Side chains at the interface of a minibinder and a YcgL domain

The surface this binder covers is a patch of beta strands, where tyrosine, phenylalanine and aliphatic side chains form a nonpolar centre with charged residues around its rim. It belongs to the YcgL domain-containing protein KDI36_19615 from Gammaproteobacteria. The binder is a helical miniprotein of 74 residues. All structures and effects on binding described here are computed, so they are plausible estimates rather than measurements.

Target sequence: MSRILCDVYKSSIKADLYIYVNRAEGLDRVPEALLKQFGSPALALTFELHAERRMAREDPAVVMQNLAAHGYHLQLPPADTWHG

Starting binder: SVINIINEGLDLVRVLKNVMPDEFKEIRKKYDAILKKLKEKVEKSGEYSKYEKTAEQVVKDFKKEVKAQLKKNQ

The predicted pose of the binder on its target:
């Protein structure tokens, strides 16, 4: 599995909610209904994604699979942020 | 608002910890401290408009340092 440029977008509505996309496709394949719930996306980071990258909460191989299959990967807030 | 700008910067700290936990540790620590102190100062004083340009500059500098470090690492 090669390296890709990945964009991370932050939700304007919900804290700690992120969408990952392949930079080449951007948000083109993100469902409109999801974007409505997500709000105006704000670009937080662009990074190189590969299967060996260590990520704190996400499995990089799963992220890459979702980008290839659906054009995005949704990272939900940690469960403890729902009880605030 | 100035709080939204500061929170944008704090969100970048969180994203970097999630995506690249082993990288940017010094940059994350530096700007986490600066942004948290700035947020406390704004909330304590109530002088929101006074600090808006400062917050914008801090977040701009943070993004610049992250971008520069990414070029060195990758």
């Amino acid at each position: 599995m090669s390296r890709i440029l990945c964009d991370v977008y932050k939700s304007s509505i919900k804290a700690d909610l992120y969408i990952y996309v392949n930079r080449a496709e951007g948000l083109d394949r993100v469902p409109e209904a999801l974007l409505k719930q997500f709000g105006s996306p704000a670009l937080a980071l662009t990074f190189e994604l590969h299967a060996e990258r260590r990520m704190a909460r996400e499995d990089p191989a799963v992220v890459m699979q979702n980008l290839a299959a659906h054009g995005y990967h949704l990272q939900l807030p940690p469960a403890d942020t729902w009880h605030g | 608002s100035v709080i939204n700008i500061i929170n944008e910067g704090l969100d970048l700290v969180r994203v970097l910890k999630n995506v690249m936990p082993d990288e940017f540790k010094e940059i994350r620590k530096k700007y986490d401290a600066i942004l948290k102190k700035l947020k406390e100062k704004v909330e304590k004083s109530g002088e929101y408009s006074k600090y808006e340009k400062t917050a914008e500059q801090v977040v701009k500098d943070f993004k610049k340092e992250v971008k520069a470090q990414l070029k060195k690492n990758q």

At the start, the binder's first helix lays V15, L16, V19 and M20 across the target's V8, Y18, Y20, L45 and F47. Binder D11 and R14 form salt bridges with target K10 and D16, respectively, and the loop after the helix meets the target loop from R53 to A56. Each trial modifies the best design so far, and only improvements are carried forward.

The first trial is L70→I, in the binder's third helix, where the leucine grazes target T46. Predicted binding deteriorates after this change. The binder can no longer be placed reliably on the target, and so light an original contact does little to explain why.

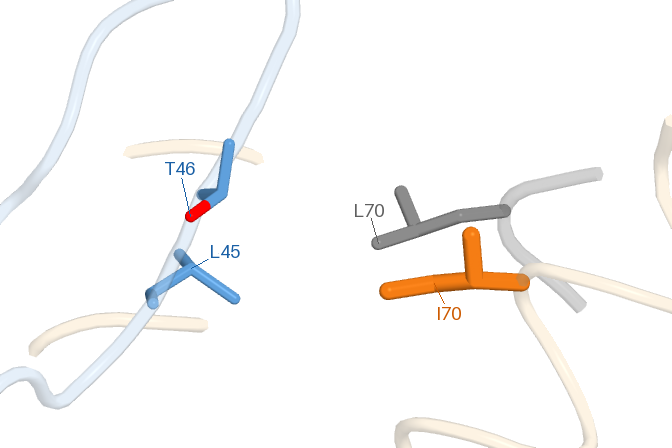
L70→I beside target L45 and T46, with the old side chain in gray, the new one in orange and target residues in blue. Here and below, any dashes link polar atoms that lie close in one sampled model; only those that persist from model to model count as bonds in the text.

L12→M alters a first-helix leucine that just reaches target A44. Here is what it does in the prediction: it lowers affinity. No dependable bound arrangement emerges. Flexible methionine may be a poor substitute for the branched shape of leucine.

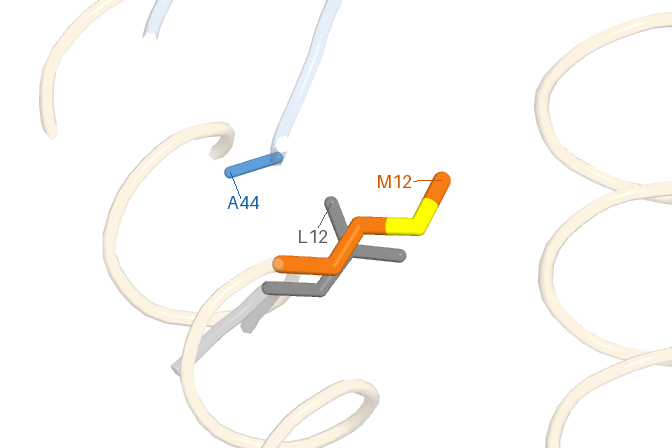
L12→M beside target A44.

V19→P replaces a valine near the end of the first helix that rests against target Y20, L45 and F47. Computed binding is worse than that of the best design so far, and the binder's position becomes uncertain. Proline lacks a backbone amide hydrogen, so it probably distorts the helix right over the nonpolar patch.

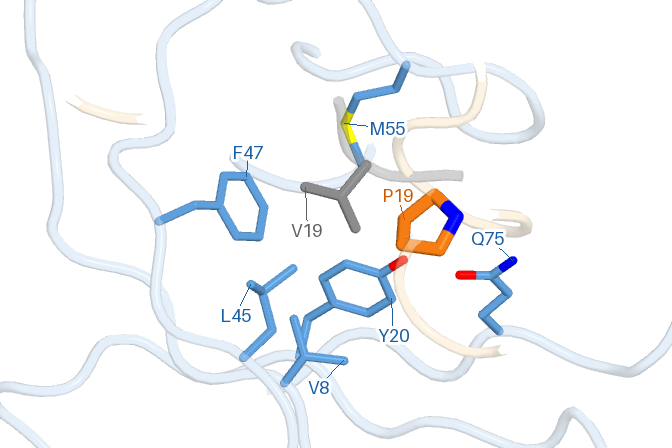
V19→P with target residues including Y20, L45 and F47.

Q74→Y changes the binder's last residue, which brushes target E48 and R53. Introducing it decreases the expected affinity. There is no trustworthy complex to inspect, but a bulky ring may fit poorly on this charged rim.

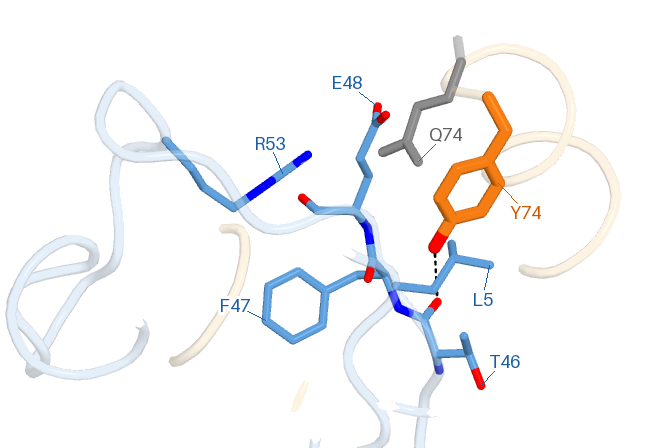
Q74→Y with target residues including F47, E48 and R53.

V15→H acts on a first-helix valine nestled against target V8, Y18 and L45. The change is predicted to be detrimental to binding. The docking is left unresolved, though burying a polar ring among these largely nonpolar groups would plausibly be costly.

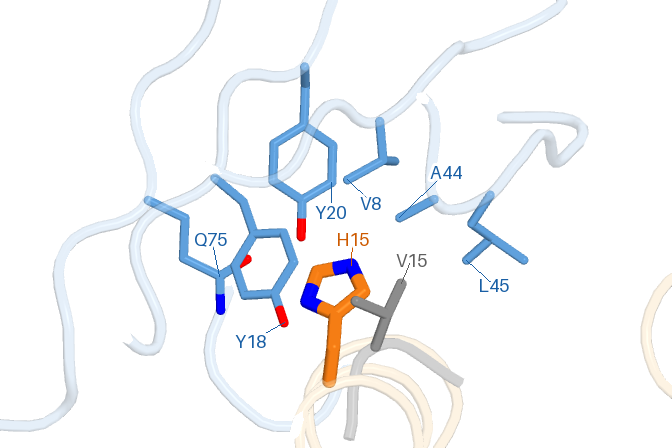
V15→H with target residues including V8, Y18 and L45.

L12→A returns to the binder leucine that skims target A44. Modelled binding deteriorates, again without a clear placement. Since methionine and alanine both fall short, leucine may support the helix or its packing in a way that its faint target contact does not reveal.

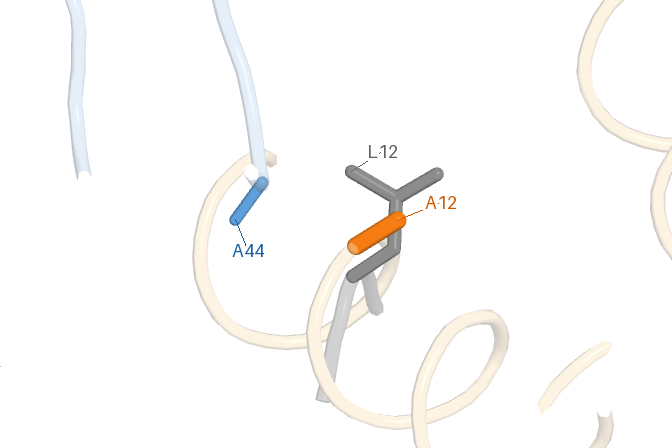
L12→A beside target A44.

N18→R replaces a first-helix asparagine whose backbone hydrogen-bonds to the backbone of target A56. Its effect is to lower predicted affinity, and the new contacts cannot be read reliably. Arginine could in principle keep a backbone bond, so its length, or its charge near target R57, is the likelier problem.

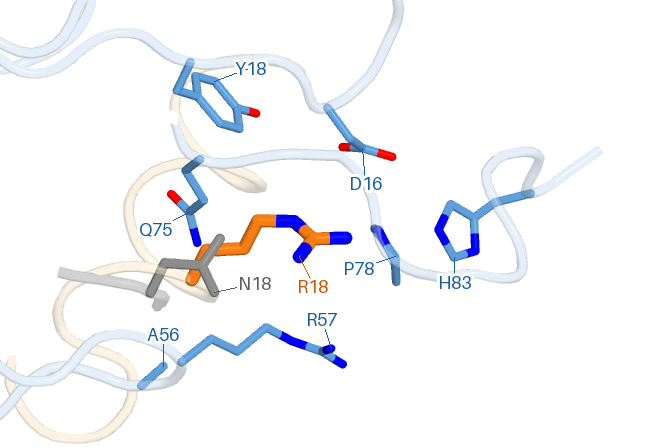
N18→R with target residues including D16, Y18, A56 and R57.

V15→L revisits the valine lying against target V8, Y18 and L45. Computed binding is better than that of the best design so far, and the change is kept. Leucine retains the same partners, while binder N18 gains contact with target R57 and binder M20 loses target R53. Unlike histidine, leucine keeps this site nonpolar, which probably suits its neighbours.

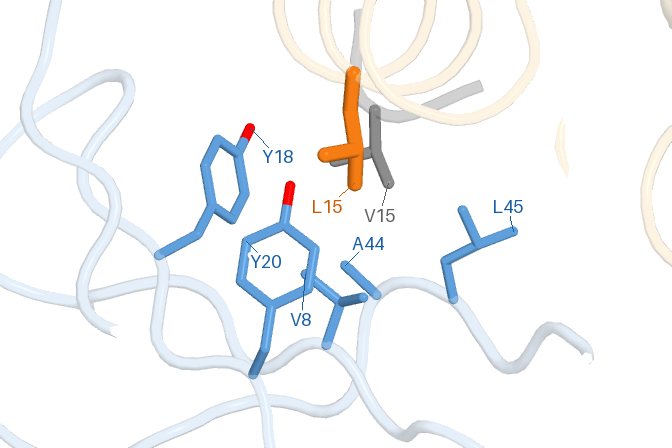
V15→L with target residues including V8, Y18 and L45.

P21→G changes the loop residue just after the first helix, where proline leans on target R54, M55 and A56. Introducing it greatly increases predicted affinity, so G21 joins L15. Glycine itself hardly contacts that loop, but the binder shifts on the target. Binder L15 reaches target A44, and binder N18 trades its backbone bond to target A56 for a hydrogen bond to target D16 and packing against target Y18. Binder D11 escapes the like charge of target D16, while binder L16 leaves target L45. A more flexible backbone probably lets the helix settle into a better position.

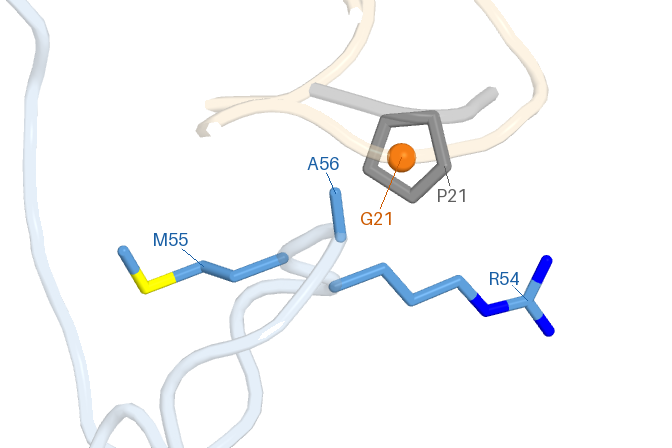
P21→G beside target R54, M55 and A56.

E8→K reverses the charge of a first-helix residue that has no consistent contact with the target. The change is predicted to be neutral for binding, and E8 stays. Lysine finds no partner either, which probably explains the result, although binder N18 picks up a hydrogen bond to target R57.

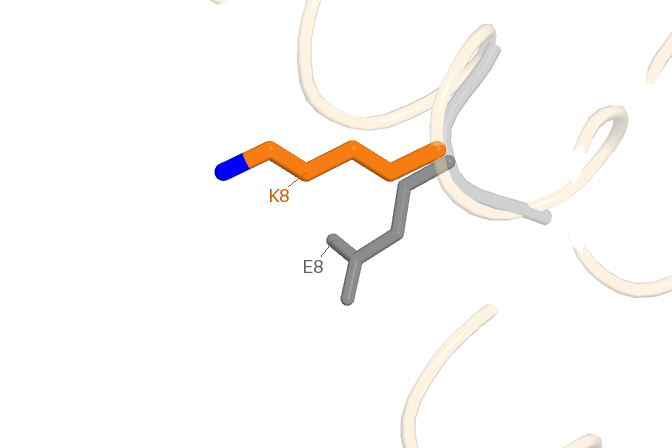
E8→K, with no target residue near enough to be drawn.

D11→I/R14→P replaces the first-helix residues that form salt bridges with target K10 and D16. Predicted binding deteriorates sharply. I11 still lies against target K10, P14 only grazes target D16 and Y18, and binder N18 loses its packing on that tyrosine. Both the missing charge pairs and a proline inside the helix could contribute, and this trial cannot separate them.

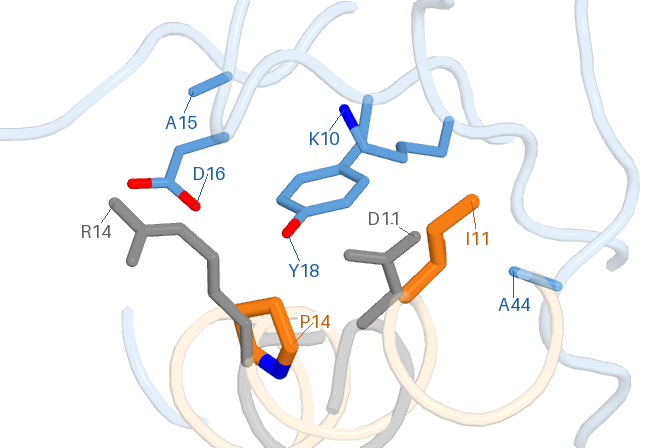
D11→I/R14→P with target residues including K10, D16 and Y18.

L15→A/Q74→N shortens two side chains: the leucine, now against target Y18, A44 and L45, and the terminal glutamine, loosely touching target R3, E48 and H50. Together they raise computed affinity, and both are kept. A15 holds on to target Y18, and N74 hydrogen-bonds to target R3, E48 and R53. Binder L16 regains target L45 and binder V19 regains target L45 and F47, though binder D11 loses its salt bridge. Alanine may let the shifted helix sit closer while asparagine secures the tail, but neither can be credited alone.

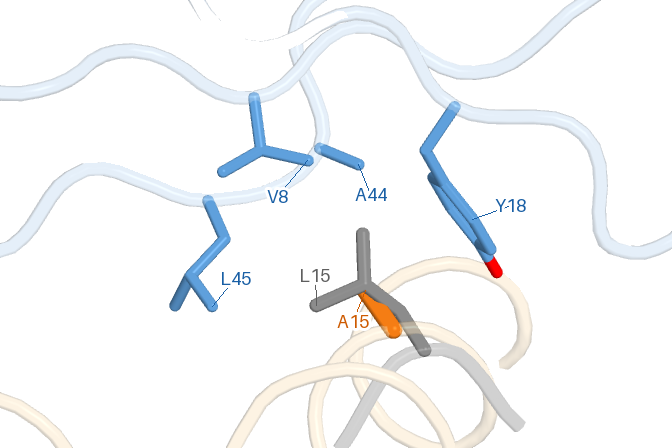
L15→A among target V8, Y18, A44 and L45.

L16→A/E23→A trims a helix leucine resting on target L45 and a loop glutamate in light contact with target R54. Expected binding is far worse than that of the best design so far. Neither alanine keeps a steady contact, and binder M20 loses target L45, although binder L70 gains a backbone hydrogen bond to target R53. Uncovering target L45 is a plausible cause, but removing a negative charge near the target's arginines may matter too.

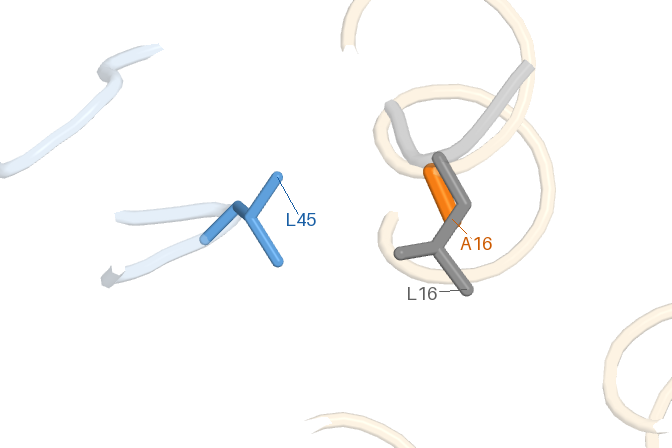
L16→A beside target L45.

N73→H changes the end of the third helix, where asparagine just meets target R53. Introducing it leaves predicted affinity about the same, so N73 stays. Histidine touches that arginine just as lightly, suggesting that neither side chain contributes much.

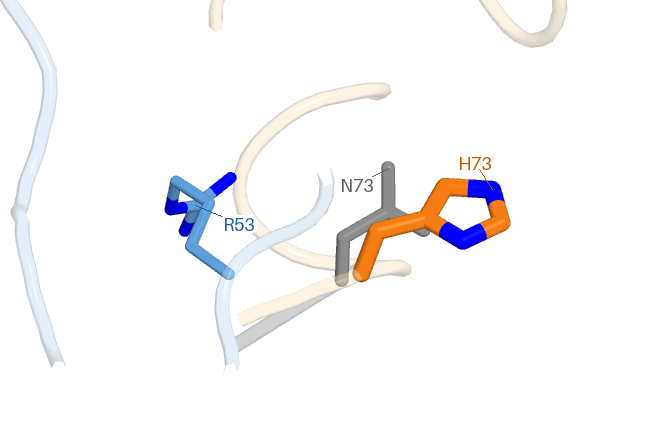
N73→H beside target R53.

M20→E replaces the last residue of the first helix, a methionine lying on target L45 and F47. The change is predicted to be highly detrimental to binding, and no convincing placement remains. Glutamate would probably have to shed water against these nonpolar side chains, a cost that nearby target arginines apparently do not repay.

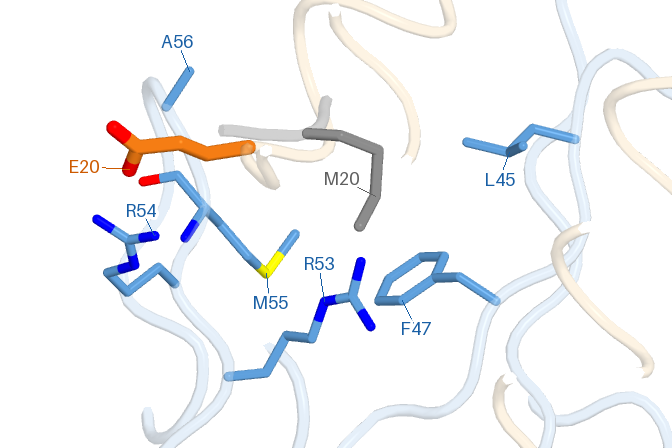
M20→E with target residues including L45, F47 and R53.

L16→F puts an aromatic ring where binder leucine meets target L45. Modelled binding deteriorates greatly. Phenylalanine keeps that contact, and others appear, including the salt bridge from binder D11 to target K10. However, binder V19 and L70 both lose target F47, and binder N18 no longer rests against target D16. The ring may wedge neighbouring parts of the interface apart.

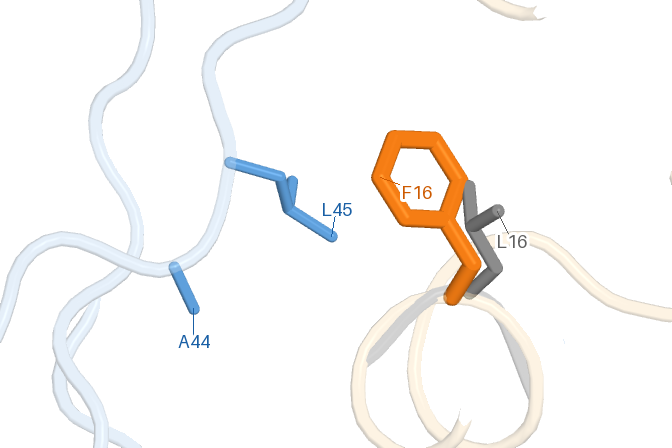
L16→F beside target A44 and L45.

M20→L returns to the methionine on target L45 and F47. The change raises predicted affinity and is kept. Leucine holds both partners, while binder A15 gains target A44 and binder E23 settles against target R54. In contrast to glutamate, it preserves the nonpolar contact, and its more compact shape may fit better than methionine's.

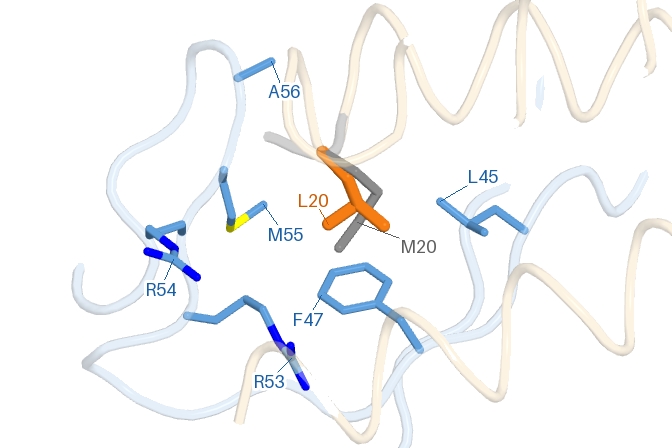
M20→L with target residues including L45, F47 and R54.

The best design overall carries V15→A/M20→L/P21→G/Q74→N. It is predicted to bind far better than the starting binder, with a confidently modelled interface.

Final binder: SVINIINEGLDLVRALKNVLGDEFKEIRKKYDAILKKLKEKVEKSGEYSKYEKTAEQVVKDFKKEVKAQLKKNN

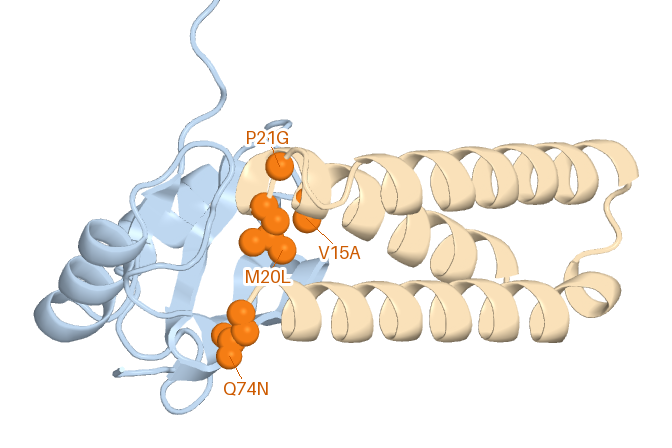
The whole final complex, with the target in pale blue, the binder in pale orange and side chains that differ from the start as orange spheres.

For this target, the predictions favor a helix with an aliphatic face over the strands. Binder L12, V19 and L20 cover target L45, with V19 also reaching target Y20, and binder V19, L20 and L70 meet target F47. Leucine is favored at binder position 16 too, although its direct contact comes and goes. Position 15 suits a nonpolar residue against target Y18: leucine in the original placement, or alanine, tested only together with N74, in the shifted one. Glycine at position 21 gives the largest predicted gain of any single step.

Around the rim, the favored design supplies polar partners. Binder R14 and N18 engage target D16, binder E23 pairs with target R54, binder D11 lies against target K10, and binder N74 hydrogen-bonds to target R3 and H50. The changes tried at binder positions 8 and 73 make little difference. The predictions disfavor proline within the first helix, polar or charged side chains on the nonpolar patch, bulky replacements at positions 16, 18 and 74, and even the conservative swaps tried at L12 and L70.